# Side-chain changes in a minibinder against a Simiduia DNA-binding protein

The surface that this binder covered was one face of a helix and the loop that followed it, a hydrophobic patch bordered by charged side chains. It belonged to the methylated-DNA-(protein)-cysteine S-methyltransferase DNA binding protein from Simiduia. All structures and binding effects described here were predicted by computer, and none was measured in a laboratory.

Target sequence: MKTDDFRDQVLALLHGIPAGRITSYGRLAAQAGHPGRARMVGAMMRNLPKGTRLPWHRVVAANGKPAFPQGSKAWLRQLALLEAEGLSISVAGKVTGEVWWP

Starting minibinder, 66 residues: MERLRREIRALSRTKEGKYQTFQAMVRAGESEGAQARLFREILRLLVILDRMEERLEDLEAEAASQ

The binder's second helix supplied most of the contacts. Its Phe39, Leu43, Leu46 and Val47 lay along the patch, while its Arg44 and Asp50 formed salt bridges with target Glu83 and Arg77, respectively. Its first helix added Tyr19 against target Leu76 and Phe22 against target Val91.

A script chose the changes. Each trial was built on and compared with the baseline, meaning the best design up to that point.

## Trial 1: Ala36Ile

Binder Ala36, in the second helix, grazed target Val91 and was changed to isoleucine. The prediction flagged a possible loss of affinity, so the starting design remained the baseline. The variant could not be placed reliably on the target, leaving its contacts unknown. Isoleucine may have been too bulky for the space.

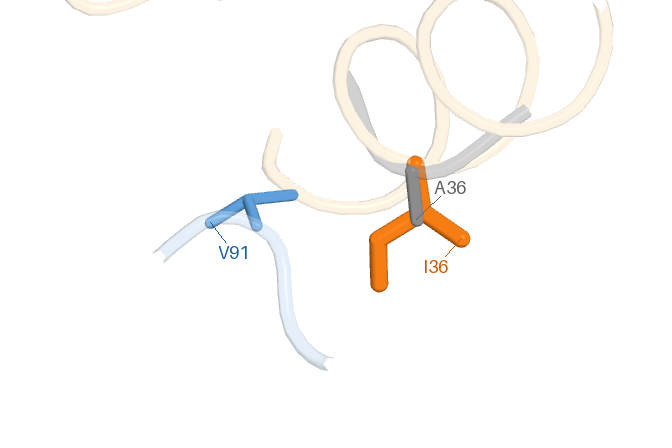
Ala36Ile beside target Val91, with the old side chain in gray, the new one in orange and the target in blue. Throughout, dashed lines are the polar contacts of just the one model drawn; the text follows the consensus of the predictions, so the two can differ.

## Trial 2: Leu43Ala

Binder Leu43, in the second helix, rested on target Leu79, Ala80 and Glu83 before being shortened to alanine. Predicted affinity sank below the baseline. No dependable bound structure emerged, but alanine's lone methyl group probably left empty a space that leucine had filled.

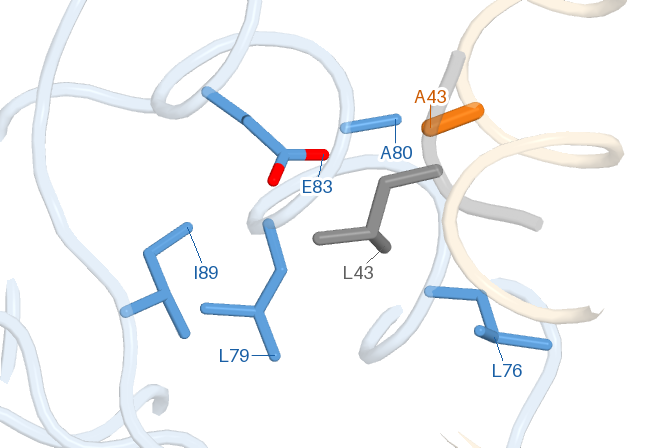
Leu43Ala with target Leu76, Leu79, Ala80, Glu83 and Ile89.

## Trial 3: Leu43Arg

Arginine next replaced the same leucine, which lay against target Leu79, Ala80 and Glu83. Computed against the baseline, the outcome was negative for binding. The binder's placement was uncertain. Although arginine could in principle have paired with target Glu83, burying its charge among nonpolar neighbours probably cost more than such a pair could return.

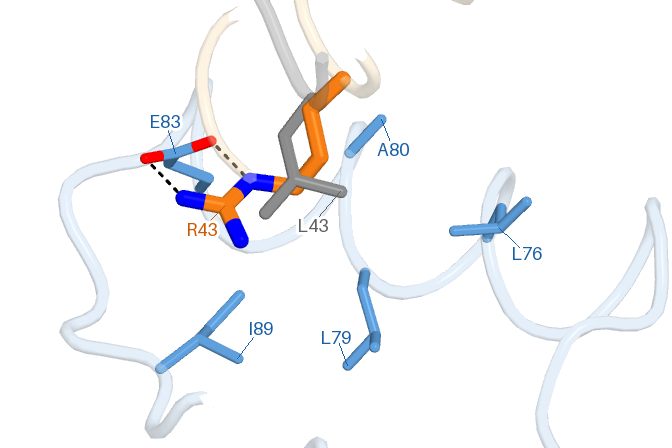
Leu43Arg among target Leu76, Leu79, Ala80, Glu83 and Ile89.

## Trial 4: Gln20Arg

Binder Gln20, a first-helix residue with no lasting target contact, became arginine. The variant was predicted to bind the target worse than the baseline. It gave no trustworthy complex, and the known contacts did not explain the loss.

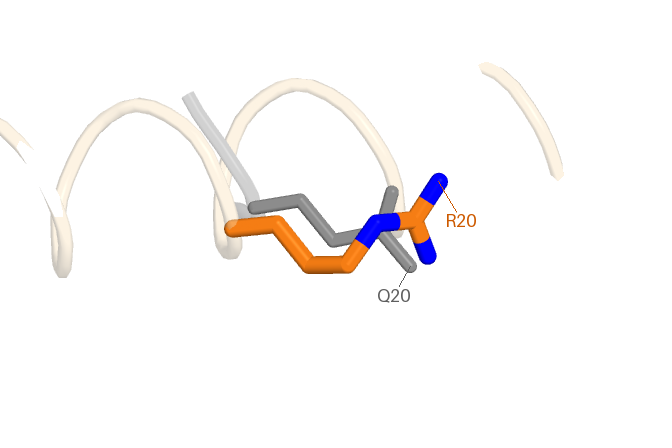
Gln20Arg, with no target residue near enough to draw.

## Trial 5: Phe39Tyr

Binder Phe39, in the second helix, nestled against target Trp75, Ser90 and Val91. Changing it to tyrosine added a single hydroxyl group. The calculation flagged a possible large loss of affinity and settled on no clear binding arrangement. A buried hydroxyl needs both room and a hydrogen-bond partner, and this site may have offered neither.

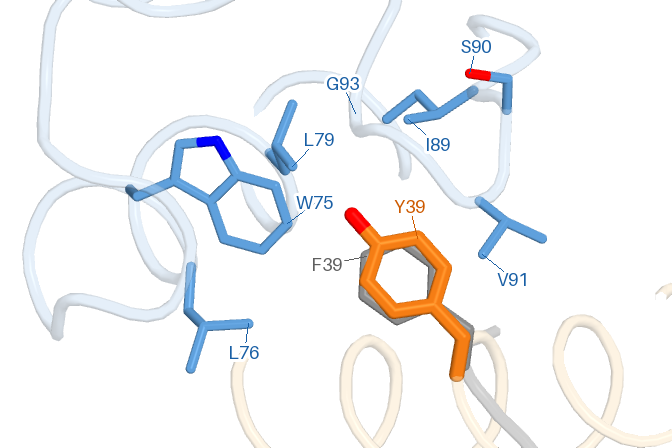
Phe39Tyr with nearby target residues, including Trp75, Leu79, Ser90 and Val91.

## Trial 6: Gln35Val

Binder Gln35, in the second helix, only brushed target Val91 and was changed to valine. Predicted affinity stayed about level with the baseline, and the change was not kept. Valine sat more fully against target Val91, and binder Tyr19 gained a contact with target Gly71. These added contacts apparently brought little net benefit.

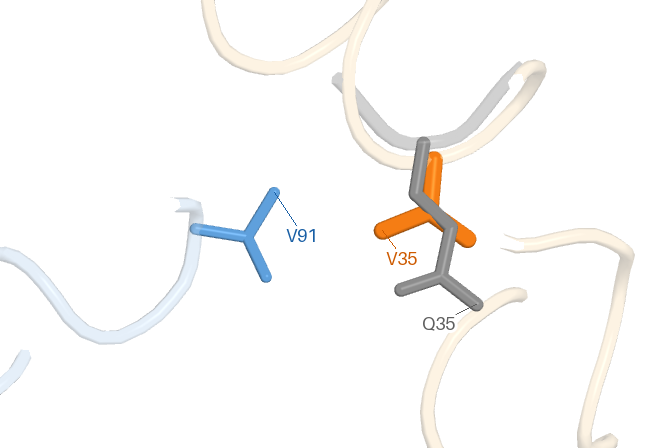
Gln35Val next to target Val91.

## Trial 7: Glu54His

Binder Glu54, farther along the second helix, had no consistent target contact and became histidine. The computed outcome was positive for binding, and this variant became the baseline. His54 made glancing contact with target Arg77. So light a touch hardly explained the gain, and removing a negative charge near binder Asp50 and Glu57 may also have helped.

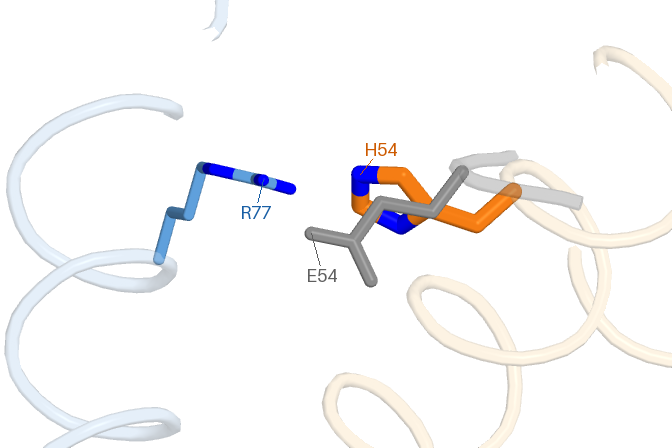
Glu54His near target Arg77.

## Trial 8: Leu43Ala

With His54 in place, binder Leu43 still met target Leu79, Ala80 and Glu83, and it was again changed to alanine. The variant was predicted to bind far worse than the new baseline. Once more it had no reliable position on the target, suggesting that His54 could not make up for lost packing at the centre.

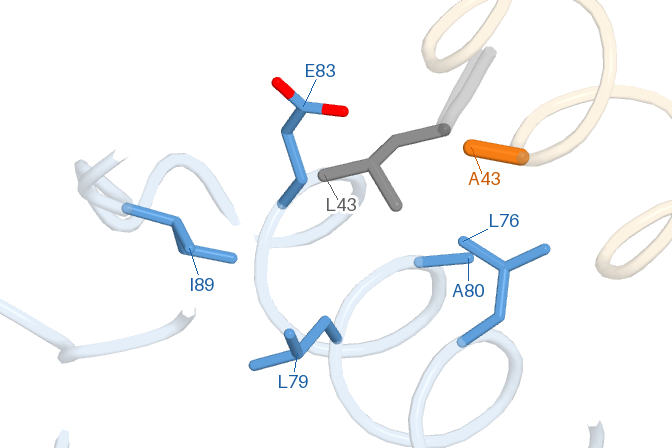
Leu43Ala shown against target Leu76, Leu79, Ala80, Glu83 and Ile89.

## Trial 9: Arg40Asp

Binder Arg40, in the second helix, just reached target Glu83. Changing it to aspartate reversed its charge. The prediction flagged a possible steep drop in affinity. The new contacts could not be established, but repulsion from target Glu83 was a plausible cause, since charges can act on each other without close packing.

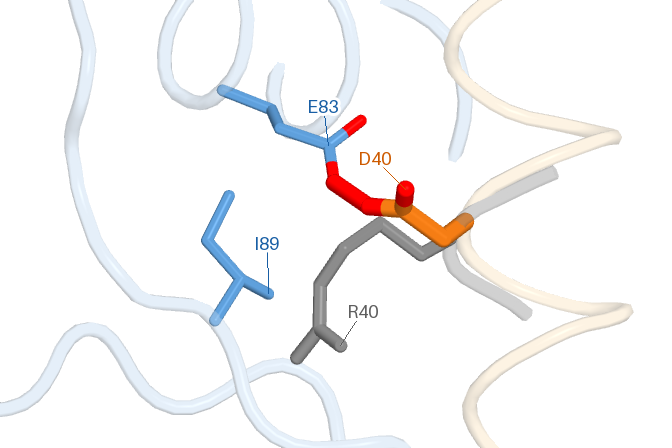
Arg40Asp with target Glu83 and Ile89.

## Trial 10: Phe39Asn

In this baseline, binder Phe39 contacted target Trp75, Leu79, Ser90 and Val91. It was changed to asparagine, and modelled affinity fell far below the baseline. No convincing complex was found. The small polar amide probably could not replace the broad nonpolar surface of the ring, which agreed with the tyrosine result in suggesting a site unsuited to polar groups.

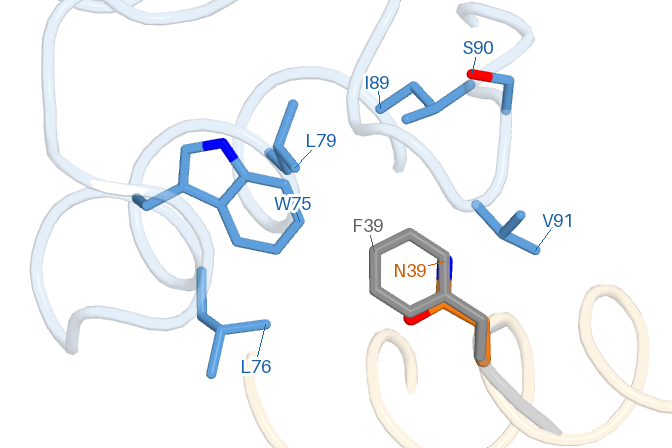
Phe39Asn laid onto the earlier design's pose, with target residues including Trp75, Leu79, Ser90 and Val91.

## Trial 11: Leu43Phe

Binder Leu43, seated on target Leu79, Ala80 and Glu83, was enlarged to phenylalanine. Computed against the baseline, the result was strongly negative for binding. The bound geometry was unresolved. Hydrophobic character alone seemed insufficient here, perhaps because a rigid ring could not fit where leucine did.

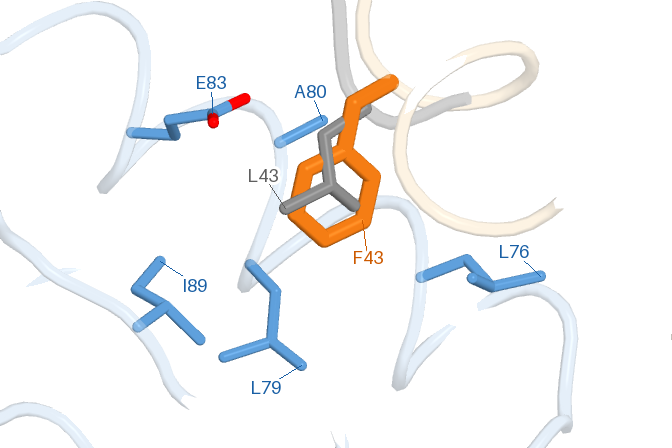
Leu43Phe amid target Leu76, Leu79, Ala80, Glu83 and Ile89.

## Trial 12: Tyr19Asp

Binder Tyr19, in the first helix, leaned on target Leu76 and was changed to aspartate. The variant was expected to bind much more weakly than the baseline. It could not be positioned with confidence. The change probably removed the aromatic cover from target Leu76 and left a charge beside that nonpolar side chain.

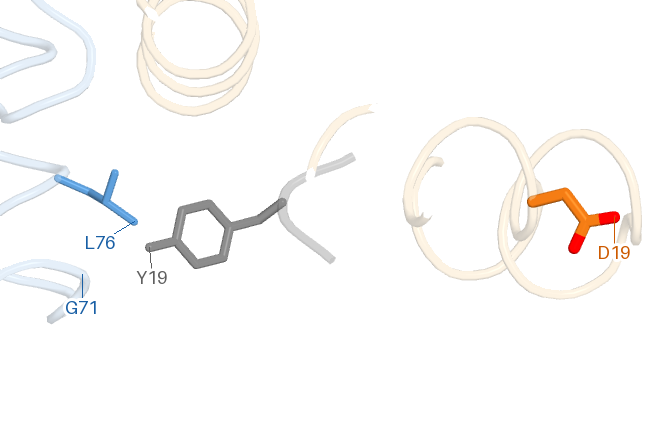
Tyr19Asp superimposed on the earlier design's pose, with target Gly71 and Leu76.

## Trial 13: Ser65Ala

Binder Ser65, at the end of the second helix, made no regular target contact and became alanine. The calculation flagged the change as possibly neutral for affinity, and it was not carried forward. Alanine found no stable partner either, so the position probably lay too far from the interface to matter.

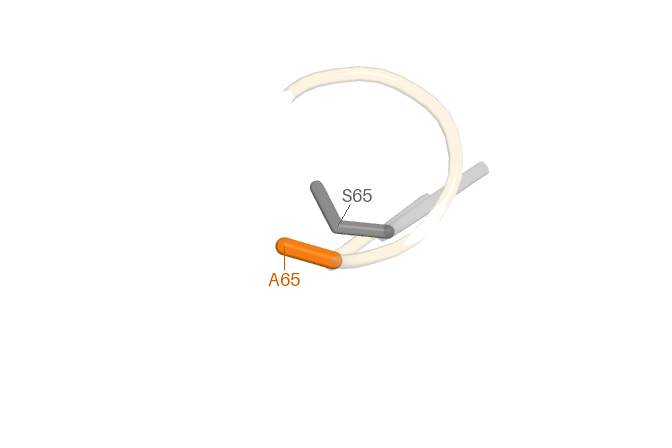
Ser65Ala, with no target residue within drawing range.

## Trial 14: Glu57Leu

Binder Glu57, in the second helix, had no persistent target contact and was changed to leucine. Predicted affinity rose above the baseline, so Leu57 was carried forward with His54. The leucine lightly touched target Gly51, in a loop outside the original patch. A nonpolar side chain may have approached that loop more easily than glutamate, which holds water tightly.

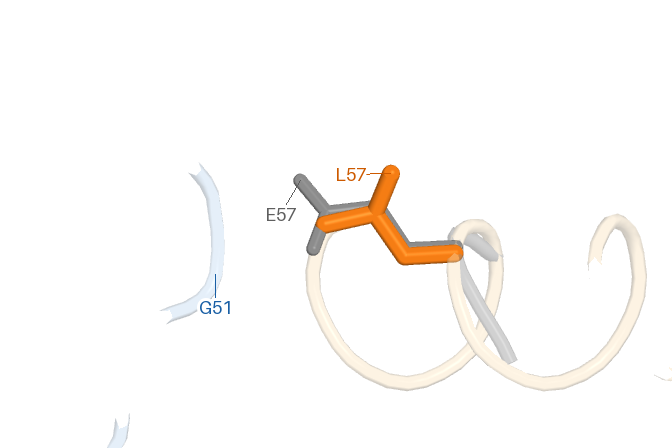
Glu57Leu near target Gly51, with the old binder laid onto the new pose.

## Trial 15: Leu46Val

Binder Leu46, in the second helix, pressed against target Leu76 and Ala80. It became valine, which is one carbon smaller. The computed outcome was strongly positive for binding, and Val46 joined His54 and Leu57 in the baseline.

Valine kept both contacts and added target Arg77. Elsewhere, binder Glu53 formed a salt bridge with target Lys73 and binder Leu57 settled against target Lys50, while binder Val47 lost its contact with target Ala84. The shorter side chain may have let the helix shift and seat more closely, which would account for effects several turns away.

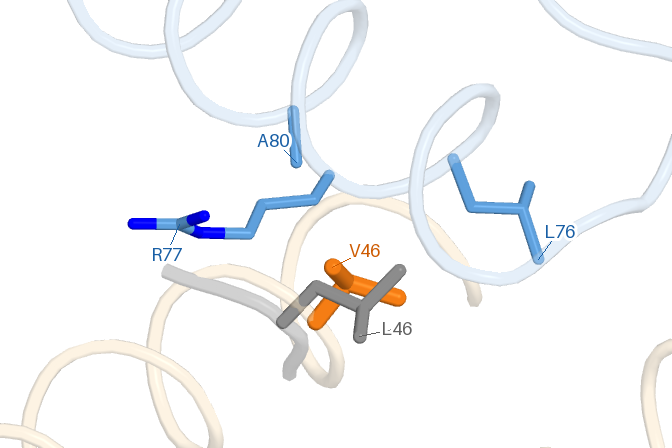
Leu46Val facing target Leu76, Arg77 and Ala80.

## Trial 16: Ala36Thr

Binder Ala36, still in faint contact with target Val91, was changed to threonine. The variant was predicted to bind about as well as the baseline, and alanine stayed. Threonine touched target Val91 just as faintly. The position seemed to tolerate modest growth, although the larger isoleucine had fared worse on an earlier baseline.

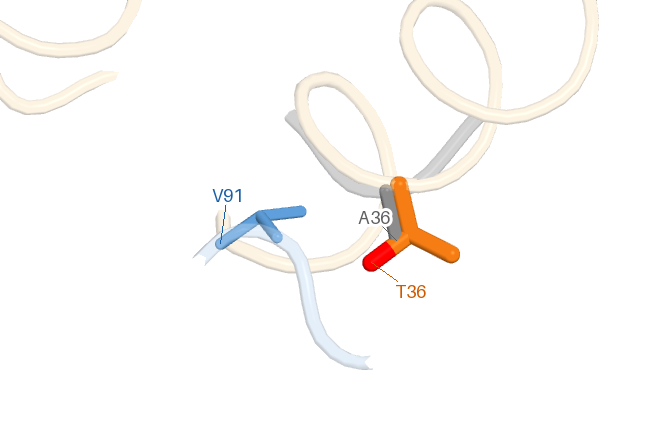
Ala36Thr beside target Val91.

## Trial 17: Val46Tyr

Binder Val46, which lay against target Leu76, Arg77 and Ala80, became tyrosine. The prediction flagged a possible major loss of affinity. Tyrosine touched the same target residues, so the identity of its partners did not explain the drop. Given valine's advantage over leucine, the large ring probably held the binder and target helices too far apart.

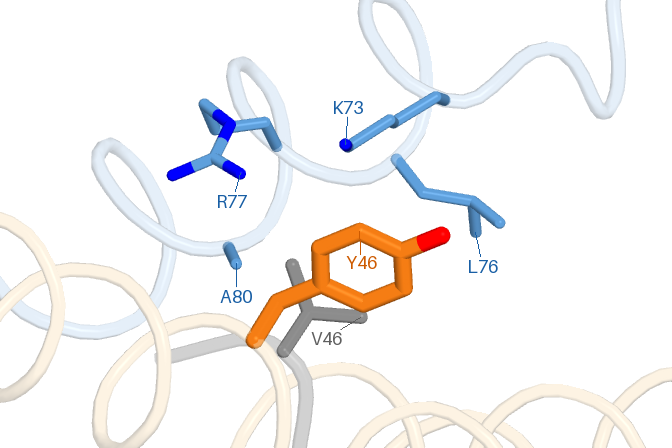
Val46Tyr with target Lys73, Leu76, Arg77 and Ala80.

## Trial 18: Leu43Ile

Binder Leu43, in contact with target Leu79, Ala80 and Glu83, was changed to its isomer, isoleucine. Modelled affinity sank far below the baseline, and leucine was retained. Isoleucine kept the same partners, so the contacts alone gave no explanation. It branches closer to the backbone, which may have spoiled the fit even at equal size.

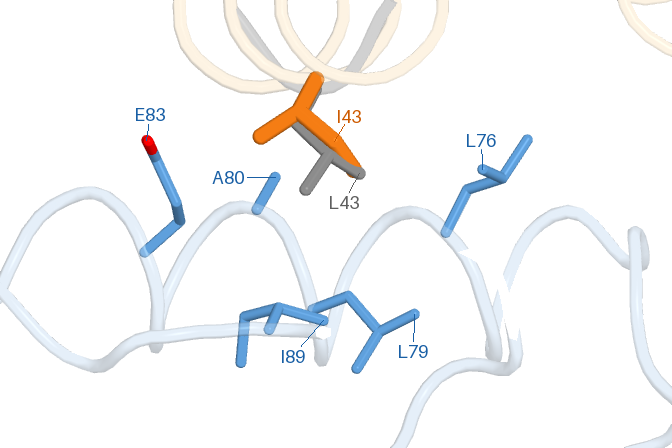
Leu43Ile alongside target Leu76, Leu79, Ala80, Glu83 and Ile89.

## The resulting design

The best design overall came from trial 15 and carried Leu46Val, Glu54His and Glu57Leu. It was predicted to bind far better than the start, and its interface was modelled with confidence. In that complex, binder His54 lay against target Gly51 and binder Leu57 against target Lys50.

Final sequence: MERLRREIRALSRTKEGKYQTFQAMVRAGESEGAQARLFREILRLVVILDRMEHRLLDLEAEAASQ

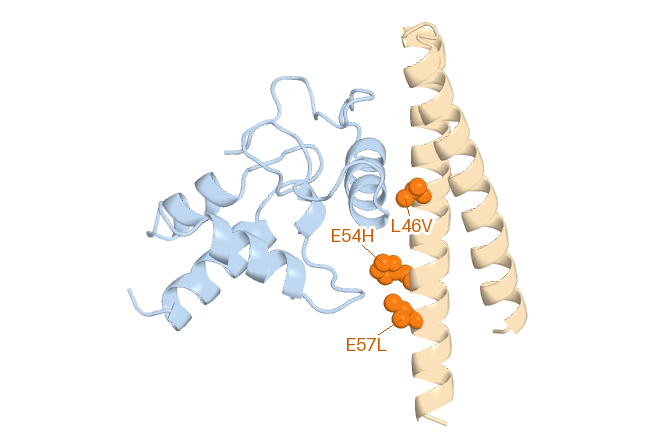
The whole final complex, with the target in pale blue, the binder in pale orange and the side chains changed by Leu46Val, Glu54His and Glu57Leu as orange spheres.

## What this target wanted from a binder

The predictions favored a closely fitted hydrophobic centre: phenylalanine at binder position 39 against target Trp75 and Val91, leucine at 43 against target Leu79, Ala80 and Glu83, and a compact valine at 46 against target Leu76, Arg77 and Ala80.

Around that centre, they favored tyrosine at binder position 19 over target Leu76, arginine at 40 near target Glu83, and histidine at 54 and leucine at 57 in place of glutamates. Binder Phe22 and Val47 added packing, and binder Asp50 and Glu53 paired with target Arg77 and Lys73, though no trial changed those positions.

The predictions disfavored polar groups at binder position 39, every tested replacement of Leu43, bulky side chains at 36 and 46, aspartate at 19 or 40, and arginine at 20. At the centre, side-chain shape appeared to matter as much as hydrophobicity.